Side-chain replacements in a minibinder designed against aminoglycoside N(6')-acetyltransferase type 1

The target was aminoglycoside N(6')-acetyltransferase type 1, with the sequence: MTGLLVRAATNEDVEGWLRLRLALWPHGEEAEFLDDIRRLLDDGRAFVAEEDERLVGFAEFSLRPYAEGCESSPVPYLEGWYVRPDARRRGYGRALVSAFESWAREHGFREVASDVLLENTESQQAHEALGFQEVERLVVYRKELTRE

The starting binder had the sequence: SRNRRNVRRYKRALFGLVGALSEDNPDVSISASLDDGIFELRITDEDGNLLDSLTEDLSDELESDSEESDDFLTSFKQTVPDFVDEVLGRR

Here is the predicted structure of the unmutated complex.
Amino acid sequence: MTGLLVRAATNEDVEGWLRLRLALWPHGEEAEFLDDIRRLLDDGRAFVAEEDERLVGFAEFSLRPYAEGCESSPVPYLEGWYVRPDARRRGYGRALVSAFESWAREHGFREVASDVLLENTESQQAHEALGFQEVERLVVYRKELTRE
Amino acid sequence: SRNRRNVRRYKRALFGLVGALSEDNPDVSISASLDDGIFELRITDEDGNLLDSLTEDLSDELESDSEESDDFLTSFKQTVPDFVDEVLGRR
Repeated sequence: MTGLLVRAATNEDVEGWLRLRLALWPHGEEAEFLDDIRRLLDDGRAFVAEEDERLVGFAEFSLRPYAEGCESSPVPYLEGWYVRPDARRRGYGRALVSAFESWAREHGFREVASDVLLENTESQQAHEALGFQEVERLVVYRKELTRE
Repeated sequence: SRNRRNVRRYKRALFGLVGALSEDNPDVSISASLDDGIFELRITDEDGNLLDSLTEDLSDELESDSEESDDFLTSFKQTVPDFVDEVLGRR
């Protein structure tokens, strides 16, 4: 046994998970995050890492109908993946993704997907270390049209 | 080069239909794949039993010029919802 505790998220995890989510996405709004967390719990779409009765990380995912470079639909899509800085390099990140992949295999999926900002070299390296392969790079443009 | 544009357009369109059809038909699971030019769409019930599937070899269409390929895609996109409706007894 690894000694690492990674498990499906439950209703008792909401507050700890919210704090981890805000650390990952600091400009998020708490009310929206709570709605997201409740929906993810209802659908069974999250794993948490726990150390000394405290959450130290999470992984949450969705089923997306389309992901760039994938061969099937829907595809399990890793939407959030975070470990607290003081718990990193202890295997929690790998254990969280491993739980996600096991879930996907048990439910008949043959691929999973994720994305990373082009500027986020650390996350790119973490994904590649866990066997994700880069399949696309995207530059996206938006032009706001205003009435004068 | 030869079919990369067409494959991307087909995946975006046809897998987008999987999402829309799934939202409209929550009592079944709808899934699809496009592997080596072979499109398959599967419909399963809440117990995981296959109700039916649609399989189509799109290799020629994926390798045709982009205008011909887009014309076929427009027509084929209309066929997919009709198949789902037929399987679910709505036609």

All structures and effects on binding described here came from a structure prediction model, and none was measured in the laboratory.

The first mutant changed Phe15 to Met in the binder's first helix, and the modelled interaction became much weaker. In the starting design, Phe15 rested against a loop of the target, touching Tyr66, Glu71, Ser72 and Ser73. The mutant could not be placed on the target with confidence. Methionine is hydrophobic but slender and flexible, so the site probably depended on the broad, rigid face of the ring.

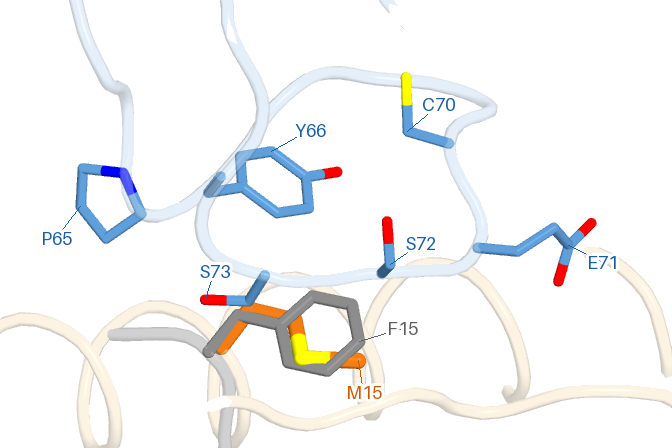
Phe15 to Met near target Tyr66, Glu71, Ser72 and Ser73, with the old side chain in gray, the new one in orange and target residues in blue. The close-ups each come from a single predicted structure, whose polar contacts are dashed; some don't hold up in repeat predictions, and the text doesn't count them.

The second mutant combined Arg8 to Tyr, Lys11 to Gln and Phe15 to Ile, all in the first helix. It was predicted to be strongly deleterious and had no reliable binding position. Arg8 had formed salt bridges with the target's Glu68 and Glu136. Lys11 had lain against Tyr66 and Glu71, pairing with the charge of Glu71 and hydrogen bonding to the Cys70 backbone. Removing positive charge from beside an acidic surface could have hurt, as could losing the ring, but these effects were not separable.

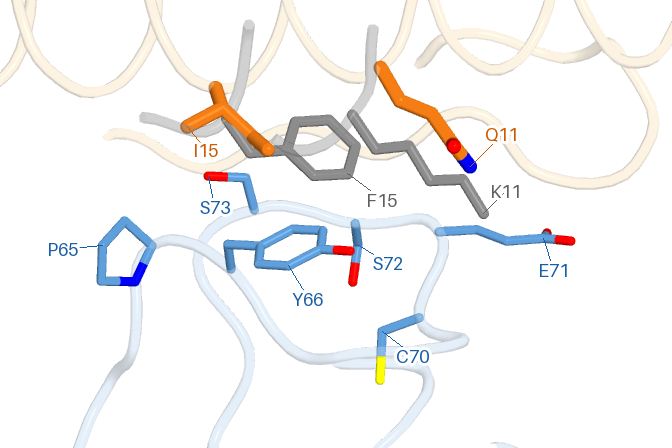
Phe15 to Ile and Lys11 to Gln, with target Tyr66, Cys70, Glu71, Ser72 and Ser73.

Lys11 to Glu was next introduced with Leu34 to Phe and Asp35 to Asn, both in the binder's first strand. The modelled interaction weakened sharply. Originally, Leu34 had made a main-chain hydrogen bond with the target's Glu71, while Asp35 sat near the like charge of Glu71 and formed a salt bridge with the target's Arg110. The mutant's placement was too uncertain for new contacts to be read. Repulsion between the new Glu11 and Glu71 was a plausible cause, although no replacement was isolated.

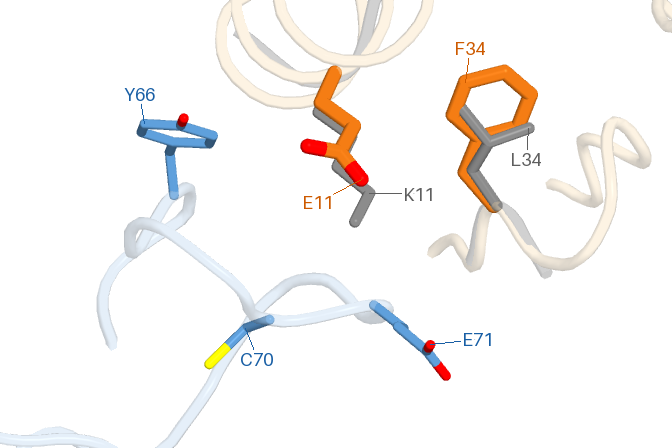
Lys11 to Glu and Leu34 to Phe, with target Tyr66, Cys70 and Glu71.

A mutant carrying Arg8 to Lys, Ala32 to Leu and Leu34 to Asn was predicted to be highly deleterious. Lys8 kept the salt bridge to the target's Glu136 but not the one to Glu68. Strand positions 32 and 34 retained their main-chain hydrogen bonds to the target's Ser73 and Glu71, respectively, and Asn34 added a further hydrogen bond to Glu71. The binder's Asp35 no longer lay close to Glu71. These mixed changes did not readily account for so large a loss.

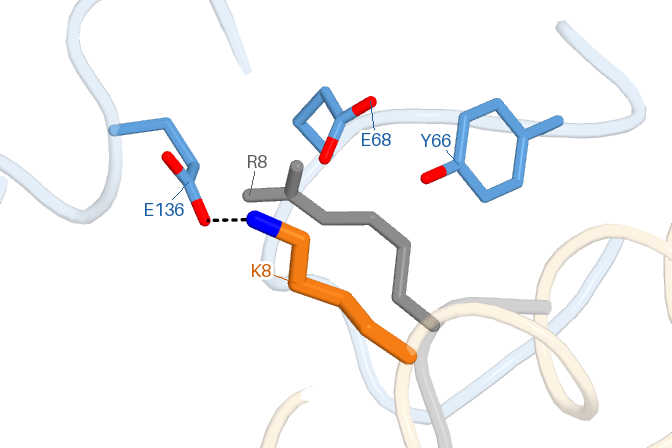
Arg8 to Lys, with target Tyr66, Glu68 and Glu136.

Ala32 to Leu was then tested alone, and it made the modelled interaction far weaker. The main-chain bond to the target's Ser73 survived, but the binder's Val18 lost its contact with Ser73, and Asp35 lost its salt bridge to Arg110. A larger side chain may have lacked room here and shifted the binder against the loop. This replacement could have been enough to explain the preceding result.

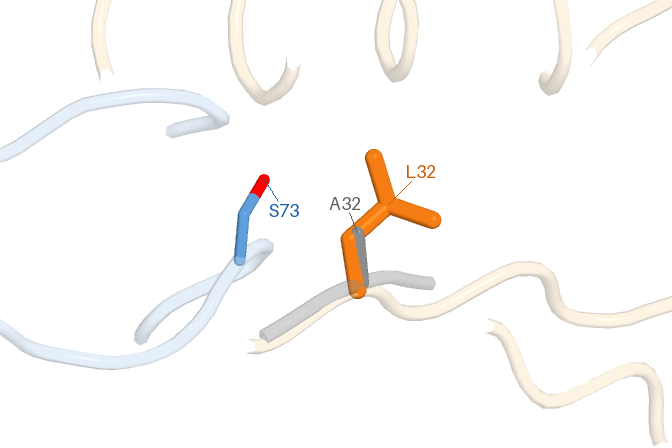
Ala32 to Leu, with target Ser73.

Arg4 to Tyr, Phe15 to Met and Val18 to Thr were made together in the first helix. The predicted effect was severely deleterious, and no dependable complex emerged. Arg4 had formed a salt bridge with the target's Glu136, and Val18 had rested on Ser73. Because Met15 alone had already caused a similar loss, the mutant revealed little about the other two positions.

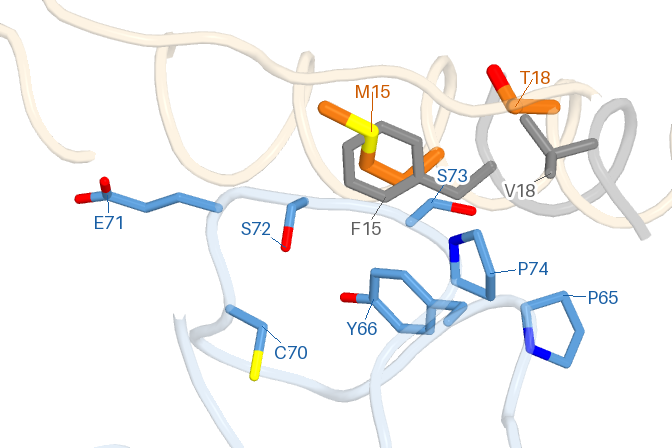
Phe15 to Met and Val18 to Thr, with target Tyr66, Glu71, Ser72, Ser73 and Pro74.

With Arg8 to Trp, Ala32 to Arg and Asp35 to Asn, the modelled interaction became much weaker, and the binder's position was uncertain. The replacements removed the charges that had paired binder Arg8 with target Glu68 and Glu136, and binder Asp35 with target Arg110. They also put a long side chain at position 32, beside the target's Ser73. Crowding there would agree with the leucine result, but could not be distinguished from the loss of salt bridges.

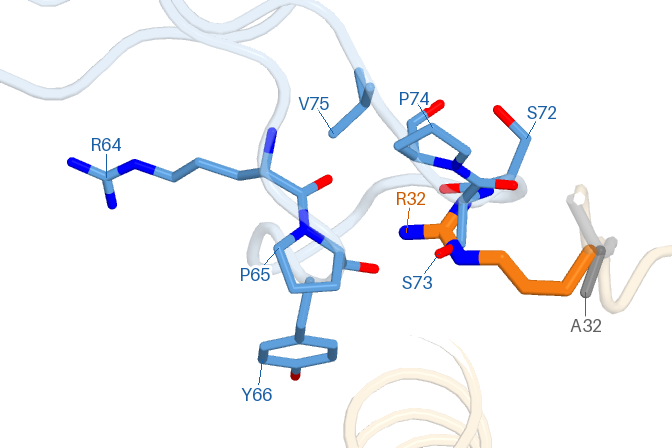
Ala32 to Arg, with the mutant laid onto the earlier design's pose, near target Pro65, Tyr66, Ser72, Ser73 and Pro74.

The single replacement Leu34 to Tyr was predicted to be neutral. Tyr34 kept the main-chain hydrogen bond with the target's Glu71, a bond that requires no particular side chain. Nearby, the binder's Ser33 lost contact with Ser72, and Asp35 lost both its attraction to Arg110 and its unfavorable closeness to Glu71, changes that may have offset one another. The starting design remained the incumbent, meaning the best design so far.

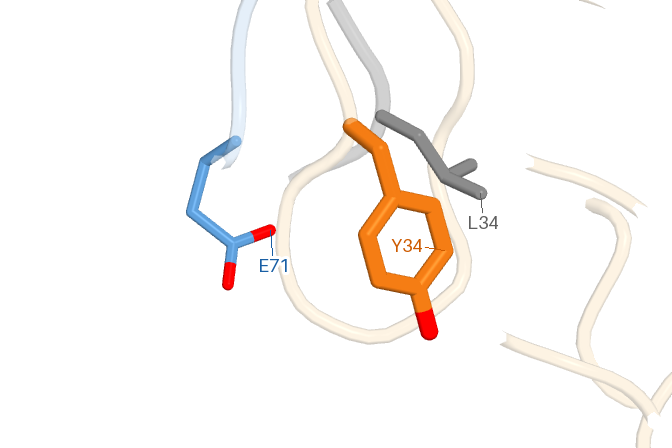
Leu34 to Tyr, with target Glu71.

The next mutant joined Arg12 to Lys and Phe15 to Tyr in the first helix with Leu34 to Ile in the strand. Its modelled interaction was weaker. Arg12 had lain against the target's Tyr66 and formed a salt bridge with Glu68, whereas Lys12 kept only the Tyr66 contact. Tyr15 still touched Tyr66, Ser72 and Ser73, but traded packing against Glu71 for a hydrogen bond to its backbone. Ile34 preserved the main-chain bond to Glu71. The contacts did not single out a cause.

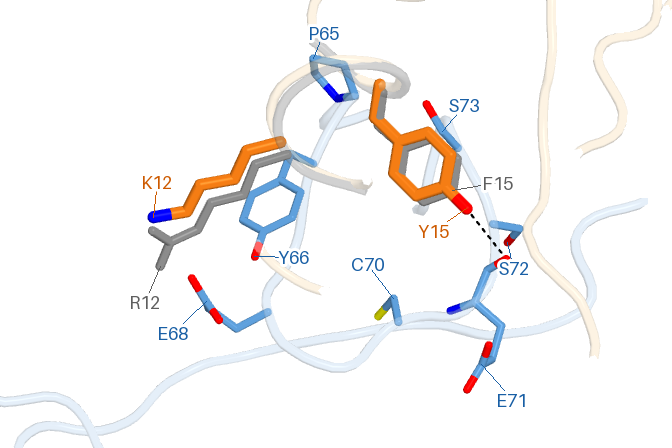
Phe15 to Tyr and Arg12 to Lys, with target Tyr66, Glu68, Glu71, Ser72 and Ser73.

Arg12 to Lys, made on its own, was predicted to be beneficial. Lys12 stayed against the target's Tyr66 without the salt bridge to Glu68, and the binder's Arg8 also lost its pairing with Glu136. The contacts did not explain the gain, though they suggested that these salt bridges were dispensable. The preceding loss therefore probably involved Tyr15, Ile34 or both. The Lys12 mutant became the incumbent.

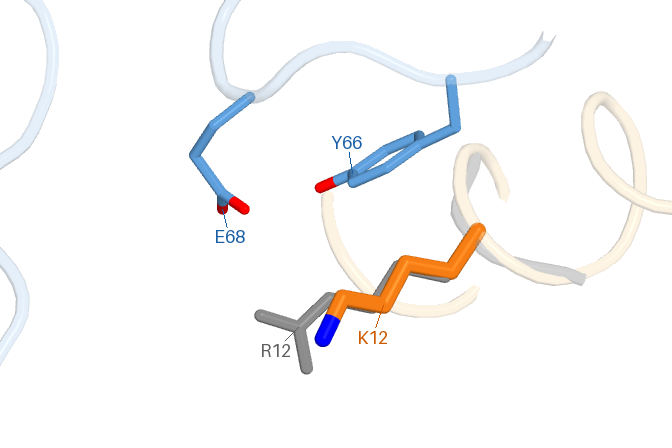
Arg12 to Lys, with target Tyr66 and Glu68.

On this background, Lys11 to Arg left the modelled interaction essentially unchanged. In the incumbent, Lys11 touched the target's Tyr66 and hydrogen bonded to the Cys70 backbone, while Arg11 lay against Cys70 and Glu71. The binder's Asp35 came into contact with Glu71 and lost Arg110, and Val18 lost Ser73. Either long, positively charged side chain seemed to suit this acidic loop. The replacement was not kept.

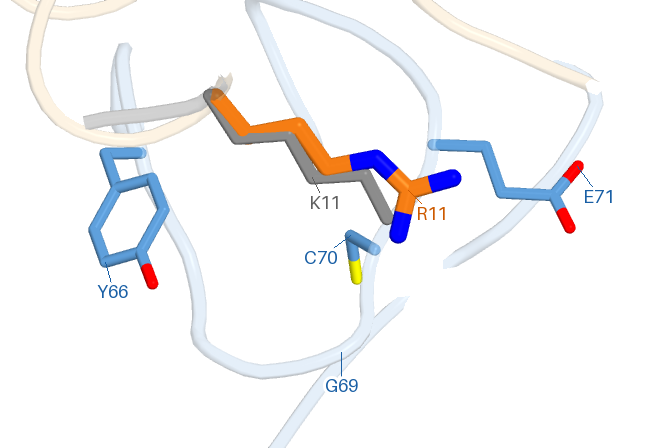
Lys11 to Arg, with target Tyr66, Gly69, Cys70 and Glu71.

Gly16 to Leu, in the first helix, was neutral in the prediction. Glycine had made no consistent contact with the target, and leucine reached Tyr66. However, the binder's Val18 lost its contact with Ser73, which may have cancelled any benefit from the added hydrophobic packing. The incumbent retained Gly16.

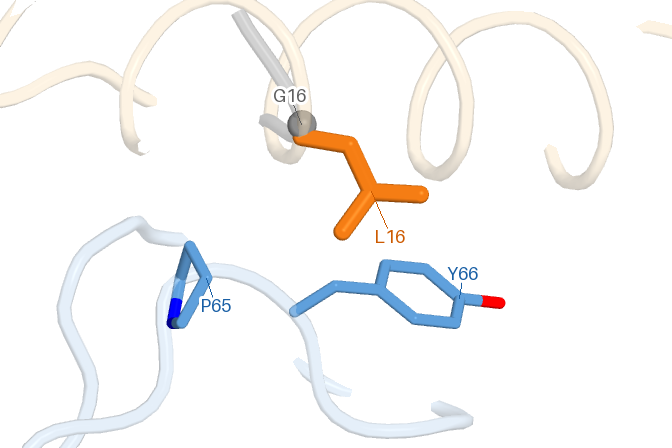
Gly16 to Leu, with target Pro65 and Tyr66.

Changing Ser31 to Arg in the first strand strengthened the modelled interaction. Serine had only grazed the target's Ser73 and Pro74. Arginine extended to a neighboring patch, where it hydrogen bonded to the backbones of His107, at the end of a helix, and Gly108, and lay against Phe109. Backbone carbonyls exposed at a helix end are good partners for a guanidinium group, which probably contributed to the gain. This mutant, carrying Lys12 and Arg31, became the incumbent.

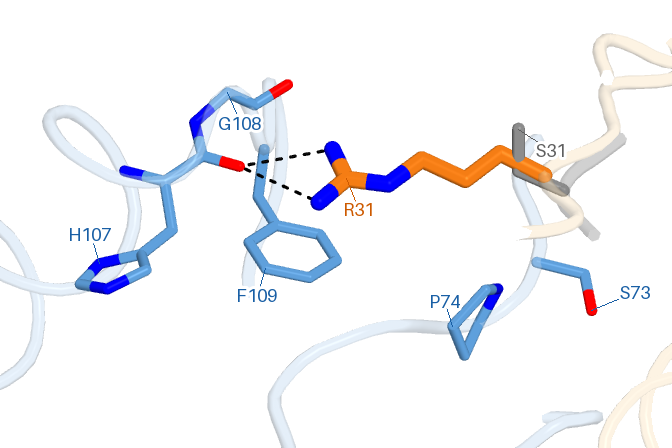
Ser31 to Arg, with target Ser73, Pro74, His107, Gly108 and Phe109.

Ser75 to Glu, in the binder's third helix, was predicted to make no appreciable difference. Neither residue made lasting contact with the target, so the added charge presumably had nothing there to attract or repel. It was not carried forward.

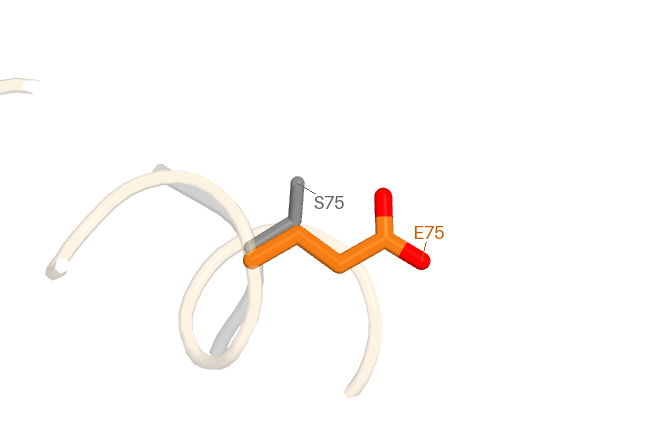
Ser75 to Glu, with no target residue close enough to be drawn.

Lys11 to Arg was then combined with Ile30 to Met and Asp35 to Ala in the first strand, and the modelled interaction became stronger. Arg11 lay against the target's Glu71, giving up the lysine's contacts with Tyr66 and Cys70. Met30, like isoleucine, only skimmed Ser73 and Pro74, and the binder's Val18 lost contact with Ser73. Ala35 nestled against Glu71, where aspartate had brought a like charge close. Relief of that repulsion was a reasonable explanation, particularly as Arg11 alone had been neutral in an earlier incumbent, but Ala35 was never tested separately. All three replacements entered the incumbent.

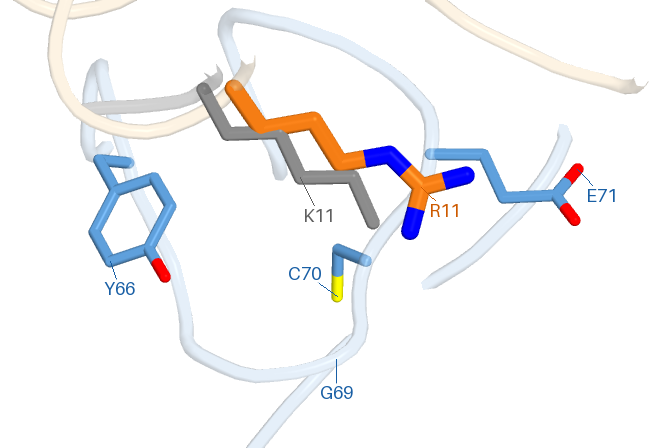
Lys11 to Arg, with target Tyr66, Gly69, Cys70 and Glu71.

For Asn6 to Pro, near the start of the first helix, the predicted effect was neutral. Neither side chain engaged the target consistently. A salt bridge appeared between the binder's Arg11 and the target's Glu71, without an overall gain. Proline often disrupts helices but tends to be tolerated near their beginning, which may have applied here. The incumbent was retained.

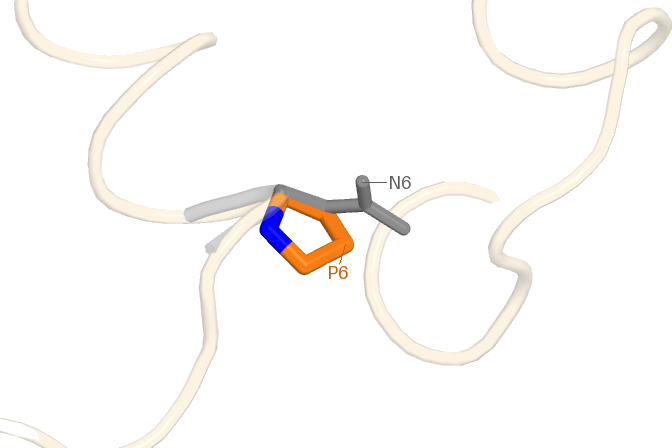
Asn6 to Pro, with no target residue close enough to be drawn.

The best design thus carried Lys11 to Arg, Arg12 to Lys, Ile30 to Met, Ser31 to Arg and Asp35 to Ala. Its modelled interaction was far stronger than that of the starting design, and its interface was predicted with confidence. Its sequence was: SRNRRNVRRYRKALFGLVGALSEDNPDVSMRASLADGIFELRITDEDGNLLDSLTEDLSDELESDSEESDDFLTSFKQTVPDFVDEVLGRR

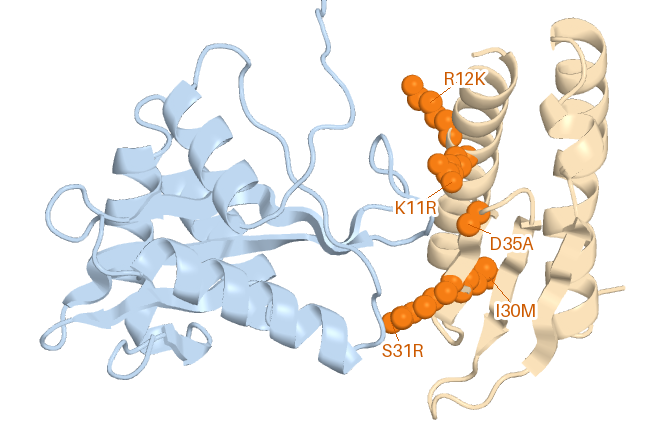
The whole final complex, with the target in pale blue, the binder in pale orange and side chains that differ from the start as orange spheres.

Overall, the predictions favored a binder whose first helix and first strand both engaged the target loop from Tyr66 to Ser73. On the helix, they favored phenylalanine at position 15, against Tyr66 and Glu71 to Ser73, and lysine over arginine at position 12, against Tyr66. Lysine or arginine suited position 11 beside Glu71, and Arg8 remained paired with Glu68, although the need for positive charge at these two positions was not tested in isolation.

On the strand, the favored arrangement kept main-chain hydrogen bonds from positions 32 and 34 to the target's Ser73 and Glu71, with Ser33 against Ser72. Position 32 appeared to need a small side chain, whereas position 34 accepted leucine or tyrosine. Arginine was favored at position 31, reaching the target's His107, Gly108 and Phe109, and alanine more tentatively at position 35. The predictions argued against replacing Phe15, against bulk at position 32 and, less directly, against acidic side chains near the target's Glu71.